# Side-chain replacements in a nanobody against ribonuclease P protein

The target is the protein component of ribonuclease P from an Acidobacteriota bacterium. Its site comprises helical residues, a neighboring strand surface and adjoining loops. All structures and binding effects described here are inferred by computation, not observed in experiments.

Target sequence: MLSEFCMEILVSAVEANPPGAAAARRYRRSMRLRRHADFVRVYREGRRHFARHMTVYYLPRPQAGSSRVGYTVSRFLGGAVDRNRIKRRLREAVRLAWPRMGGAVDLVVNPKKSLLKAPFEDLVEEVGRVFEIIRQREKQ

Starting nanobody: QVQLVESGGGLVRTGGSLRLSCAASGSGSSIDQAKWYRQAPGLQREWIATIAFSGFVGYASSVEGRFTGSRENEETVYLYLNNLEPEDTAVYYCEVAIEEQEENYWGQGTQVTVSS

Predicted structure:
Amino acid sequence: MLSEFCMEILVSAVEANPPGAAAARRYRRSMRLRRHADFVRVYREGRRHFARHMTVYYLPRPQAGSSRVGYTVSRFLGGAVDRNRIKRRLREAVRLAWPRMGGAVDLVVNPKKSLLKAPFEDLVEEVGRVFEIIRQREKQ
Amino acid sequence: QVQLVESGGGLVRTGGSLRLSCAASGSGSSIDQAKWYRQAPGLQREWIATIAFSGFVGYASSVEGRFTGSRENEETVYLYLNNLEPEDTAVYYCEVAIEEQEENYWGQGTQVTVSS
């Protein structure tokens, strides 16, 4: 009884809401680009997109999988407090806009200093538009 | 119109050091990224360093630990070449990406020659 009920619940949850689709749309820490070699690859071979508060370098992943995002915050943007605030605001905006990314793209986000003063809602929308533009450029 | 000026090449003995410079000039010439390449006679051009003005620096394994890339300011990057070996003999090129421009710019190259 309990094992049949548990199996039925697990099967129904998977079938009613395929975990691959939902998982691919929500940001996870495993989707963070962290390896130095991956940053090197994106900067070396990637294309770039200019937005108001950021520049984004991007490159298709060599293998299938979810998109990944990394960040580099220049020392020229300010002191440690400002750079940490830029990083926090950017990471949160990326998390909220992540469902608009999709695909299998490695991205490196280079924030501009203007990001500090941007209304957060505008930042989330900018990130979302950037994601959609990049996704479309990576389609055929 | 952006112009690149590369300099700092020359003849040096094994174990020696050089500082290569890549400077962009012209209206709107803030460098977003600089890459360094080299090409020895008869070989394909080899990527050796990337300097993103966001603070990221990456190197090819053949030069890591010996070469150091740095940003001097918005218009100038350096490549410090240390512990040079005869195999480092090549023409060195910089390629720069300028902020808000899609086109990248290449320098003319500067010769580095390392003697035994």

Numbering is sequential along each chain and follows no antibody scheme. Every replacement is in the binder, and each round is compared with the working design, the best so far.

## Round 1: A52F

Binder A52, in CDR2, rests against target Y43. The replacement is predicted to destabilize the complex greatly, and no reliable binding arrangement emerges. A phenyl ring probably cannot fit where a methyl group meets the tyrosine. The starting sequence remains the working design.

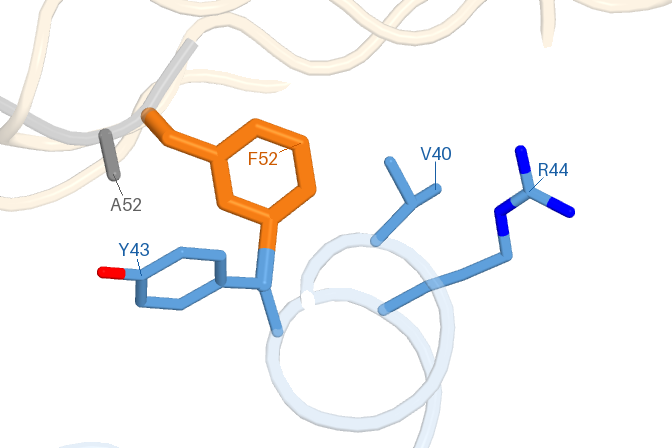
A52F is shown near target V40, Y43 and R44, with the old side chain gray, the new one orange and target residues blue. The close-ups each come from a single predicted structure, whose polar contacts are dashed; the text follows the consensus of the predictions, so the two can differ.

## Round 2: T50G and I98E

T50 in CDR2 grazes target Y43 and R44, while I98 in CDR3 grazes target R48 and F50. Predicted binding is much weaker, with no dependable placement of the binder. Either glycine's flexibility or the loss of a hydrophobic side chain might unsettle the binding face. Neither replacement is kept.

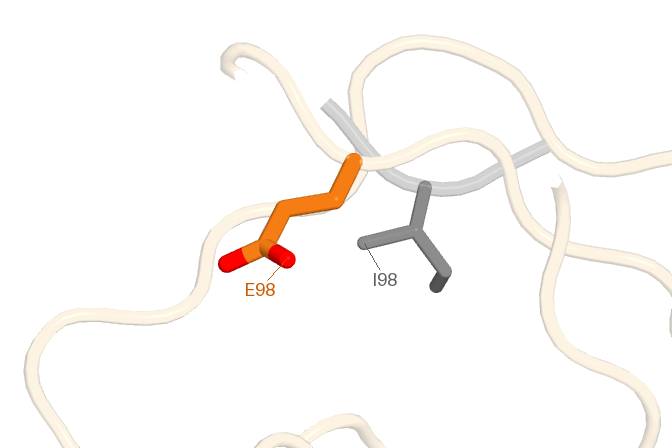
I98E is shown, with no target residue near enough to draw.

## Round 3: D32L

D32 in CDR1 lies against target Y57 and hydrogen-bonds to it. The modelled interaction gets weaker. Leucine contacts target F50 instead, and binder Q33 also loses Y57. The new nonpolar contact apparently cannot make up for those losses, so D32 stays.

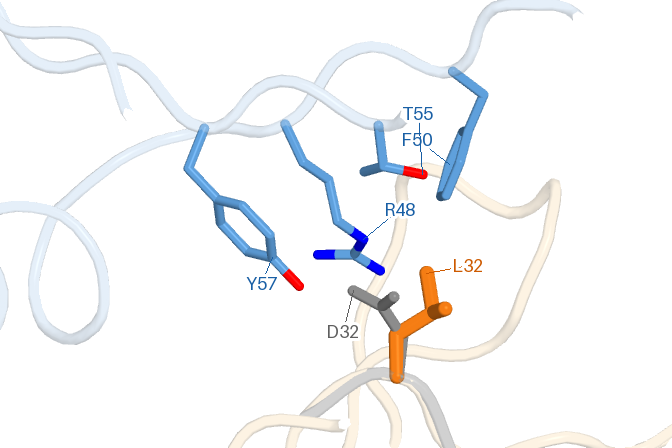
D32L is shown with target R48, F50, T55 and Y57.

## Round 4: A97S

A97 in CDR3 has only marginal contact with target R48. Predicted binding is essentially unchanged. Serine brushes R48 and Y57 without forming a hydrogen bond, while binder F56 gains contact with target T72 and binder Q33 loses Y57. These shifts may cancel out, and A97 is retained.

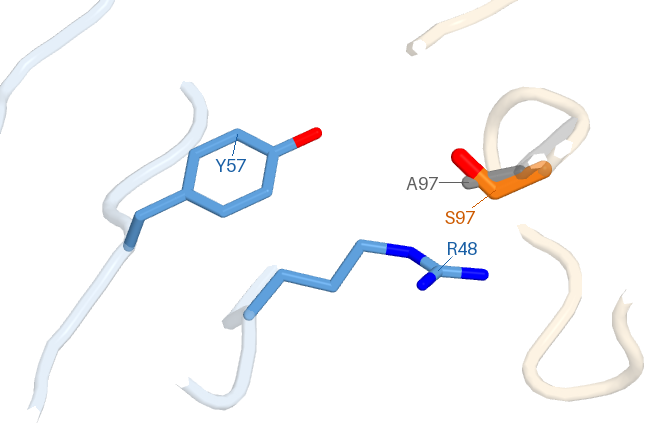
A97S is shown with target R48 and Y57.

## Round 5: G58S

G58 in CDR2 sits just within reach of target H36 and V40. Serine is predicted to destabilize the complex severely, leaving its geometry uncertain. Even a small side chain may crowd the target helix, or the backbone may need glycine's freedom. G58 stays.

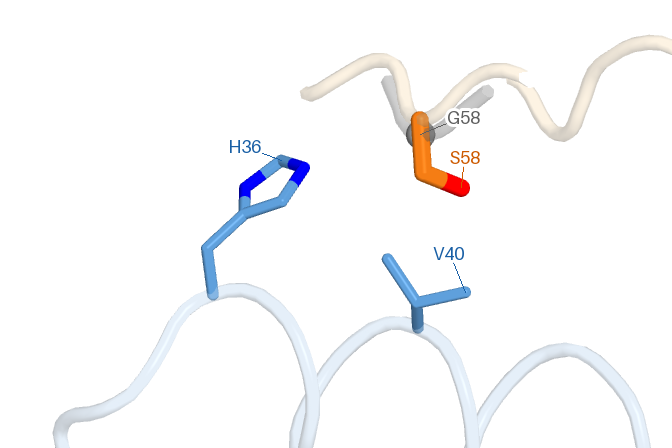
G58S is shown with target H36 and V40.

## Round 6: S54H

S54 in CDR2 touches target T72 and hydrogen-bonds to both T72 and Y43. Predicted binding is weaker. Histidine reaches target T72, S74 and N110 but makes neither hydrogen bond. Its ring may be too large to settle well here, and the replacement is dropped.

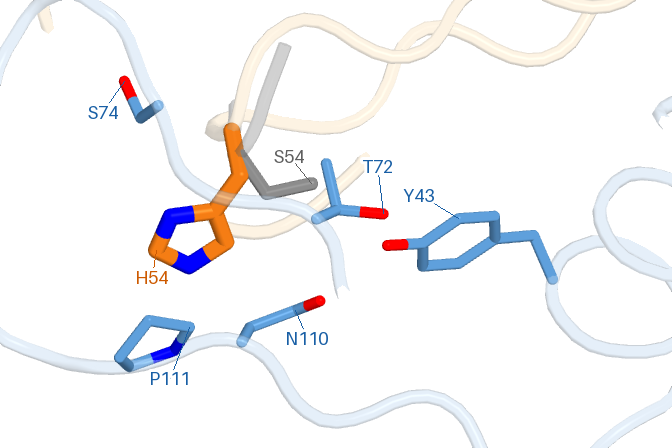
S54H is shown with target Y43, T72, S74, N110 and P111.

## Round 7: T50D and E103M

Binder T50 lightly contacts target Y43 and R44, and E103 in CDR3 skims target R48. Together the replacements weaken the modelled interaction. D50 lies against Y43, while M103 finds no lasting partner. Shielding a carboxylate from water could be costly, but the two effects cannot be separated. Both are discarded.

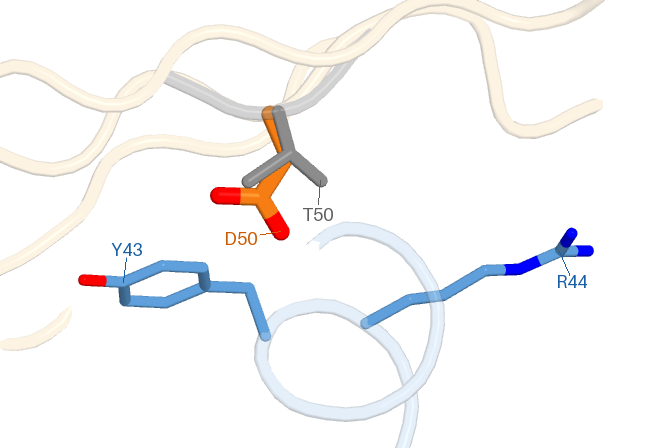
T50D is shown with target Y43 and R44.

## Round 8: F56R and G58S

F56 in CDR2 nestles among target H36, F39, V40 and Y43, and binder G58 borders H36 and V40. Predicted binding is far weaker, and the binder cannot be placed reliably. Arginine seems ill suited to this largely nonpolar patch, but G58S alone has a similar result, so the cost of F56R is unknown. Neither is adopted.

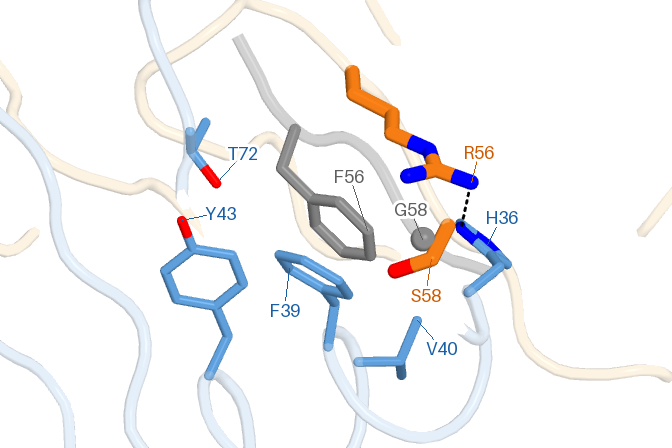
F56R and G58S are shown with target H36, F39, V40, Y43 and T72.

## Round 9: T50Y

Binder T50 makes glancing contact with target Y43 and R44. The modelled interaction gets much weaker, with no trustworthy structure for the complex. The space beside the helix is probably too narrow for tyrosine. T50 remains.

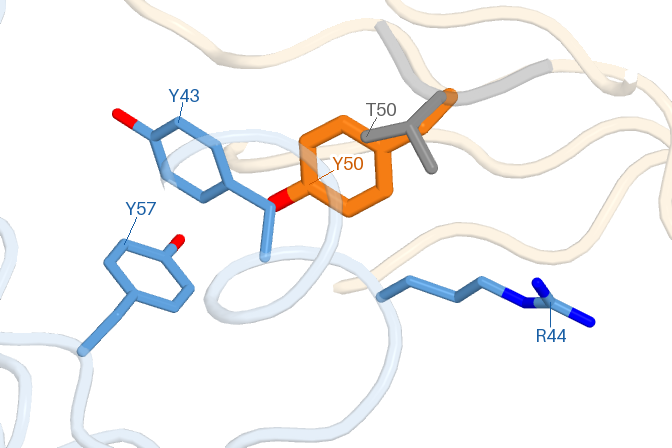
T50Y is shown with target Y43, R44 and Y57.

## Round 10: E100F and E103R

E100 in CDR3 touches target F50 and forms a salt bridge with target K112, while binder E103 skims target R48. The pair is predicted to stabilize the complex and enters the working design.

F100 lies against F50, and the backbone of R103 hydrogen-bonds to R48. Binder E99 takes over the K112 salt bridge and also meets F50, while binder F56 reaches target T72. Aromatic contact with no net loss of the salt bridge may explain the gain, though neither replacement can be credited alone.

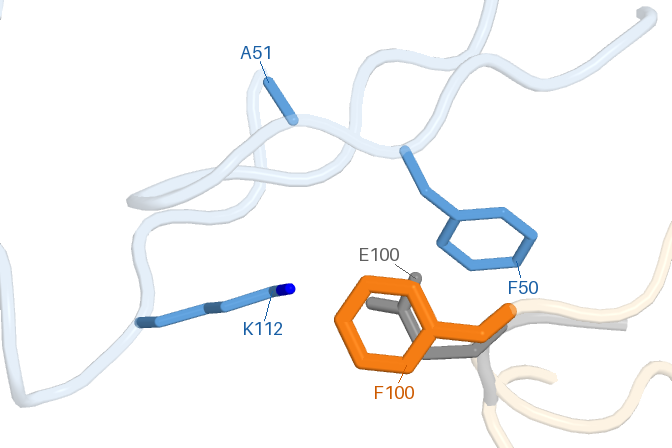
E100F is shown with target F50, A51 and K112.

## Round 11: D32N and I98K

Binder D32 now touches target F50 and Y57 and hydrogen-bonds to Y57; binder I98 grazes target R48 and F50. Predicted binding is weaker. N32 keeps the hydrogen bond but loses the other close contacts, and K98 stays peripheral. Binder S54 gains target N110, but the F56 contact with target T72 and the E99 bridge to target K112 disappear. A more positive binder may suit this basic surface less well. Both replacements are dropped.

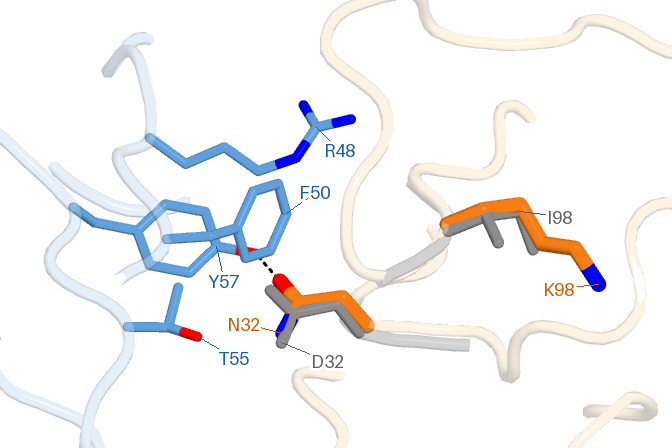
D32N and I98K are shown with target R48, F50, T55 and Y57.

## Round 12: D32F and K35W

In CDR1, D32 contacts target F50 and Y57, and K35 hydrogen-bonds to the backbone of target R44. The replacements are predicted to destabilize the complex strongly, and no credible arrangement is found. Neither ring can reproduce the original hydrogen bonding well, and either may add too much bulk. The working design is unchanged.

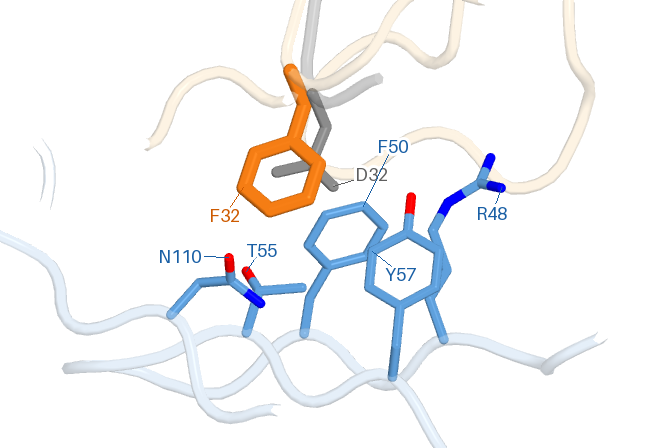
D32F is shown with target R48, F50, T55, Y57 and N110.

## Round 13: A52N and S54D

Binder A52 rests on target Y43, and binder S54 hydrogen-bonds to target T72. Predicted binding is much weaker. N52 still meets Y43, and D54 hydrogen-bonds to target Y43, T72 and N110 and touches S74, while binder D32 loses close packing with target Y57. The added bonds do not explain the result; crowding at 52 or burial of charge at 54 might. Neither replacement is kept.

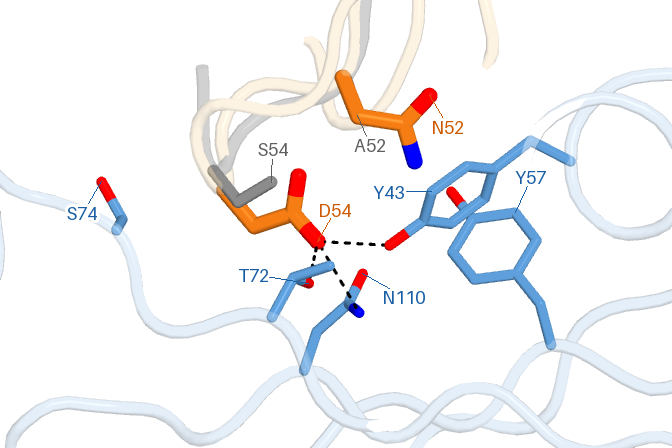
S54D and A52N are shown with target Y43, Y57, T72, S74 and N110, with the old binder superimposed on the new pose.

## Round 14: S54V

Binder S54 touches target T72 and hydrogen-bonds to it. The modelled interaction gets stronger, and V54 joins the working design.

Valine gives up the hydrogen bond and fits against target T72 and N110. Binder E102 gains a salt bridge with target R137, while binder F56 loses T72 and binder E99 loses target F50 and K112. Considering histidine and aspartate as well, a compact, uncharged side chain seems to matter more here than hydrogen bonding.

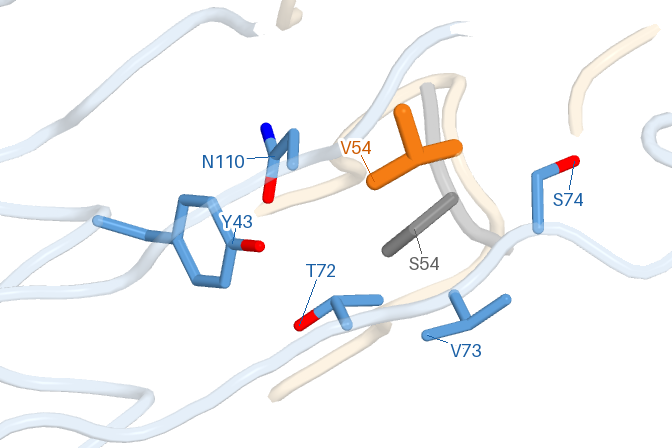
S54V is shown with target Y43, T72, V73, S74 and N110.

## Round 15: F100R and R103E

Binder F100 lies against target F50, and the backbone of binder R103 hydrogen-bonds to target R48. Predicted binding stays about the same. R100 sits near the like charge of target K112, and E103 only skims R48. Binder E102 trades its bridge to target R137 for a backbone hydrogen bond to R48, V54 gains target S74, and Q33 loses packing with target Y43. CDR3 apparently can rearrange to compensate. The working design keeps F100 and R103.

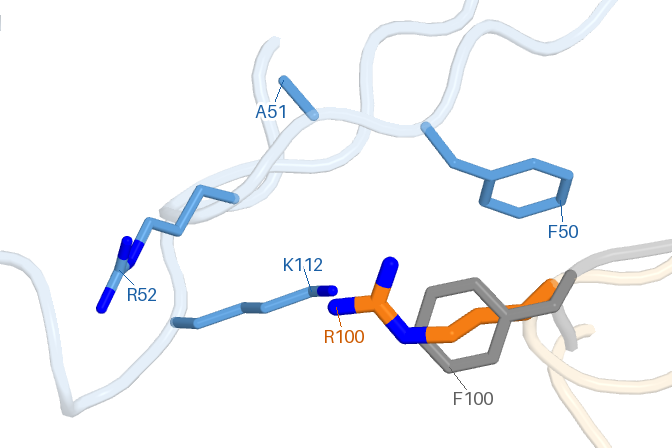
F100R is shown with target F50, A51, R52 and K112.

## Round 16: A52Y

Binder A52 still rests against target Y43. With tyrosine, predicted binding is far weaker and the complex has no well-defined geometry. As with phenylalanine, the ring probably lacks room, so A52 stays.

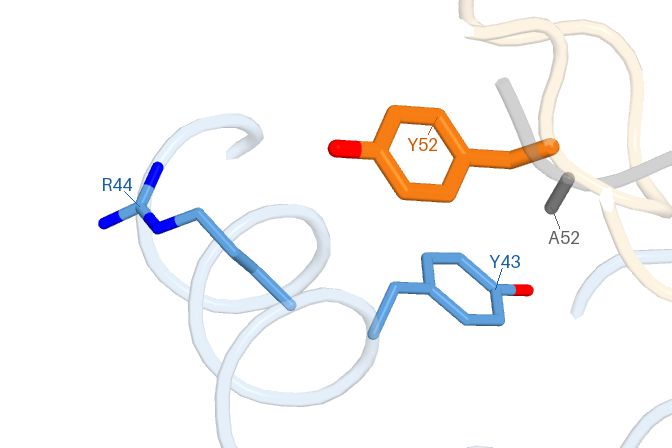
A52Y is shown with target Y43 and R44.

## The resulting design

The best design carries S54V, E100F and E103R. Its predicted binding is much stronger than that of the starting nanobody, and its interface is modelled with confidence.

Final sequence: QVQLVESGGGLVRTGGSLRLSCAASGSGSSIDQAKWYRQAPGLQREWIATIAFVGFVGYASSVEGRFTGSRENEETVYLYLNNLEPEDTAVYYCEVAIEFQERNYWGQGTQVTVSS

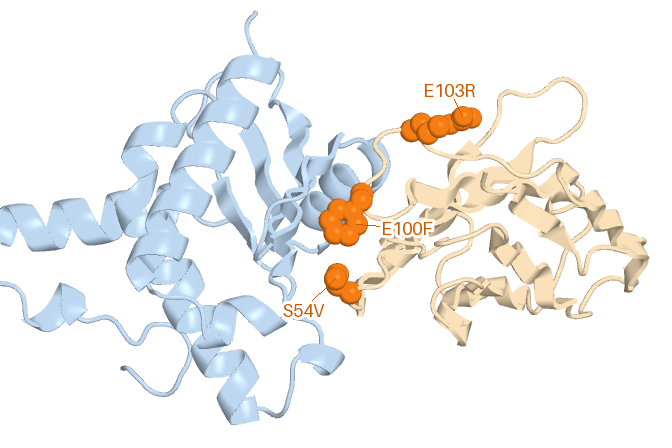
The final complex is shown with the target pale blue, the binder pale orange and the side chains that differ from the start as orange spheres.

## What the predictions favor

Against the target helix spanning H36 to R44, the predictions favor a close fit. Binder F56 and framework W47 supply aromatic surface, while Q33 and K35 hydrogen-bond to the target backbone, although none of these is replaced in isolation. Binder T50, A52 and G58 appear to need their small size.

Beside target T72 and N110, compact, nonpolar valine is favored at binder position 54. At target Y57, the hydrogen-bonding binder D32 is preferred over every alternative tried.

CDR3 appears more adaptable. Binder F100 meets target F50, the Q101 and R103 backbones and N104 hydrogen-bond to target R48, and E102 pairs with target R137, yet F100 and R103 can be replaced together with little predicted change.

The predictions argue against aromatic rings at binder positions 50 and 52, serine at 58, histidine at 54 and leucine at 32. They also caution, less firmly, against acidic side chains at 50 and 54, where new contacts come with weaker modelled binding.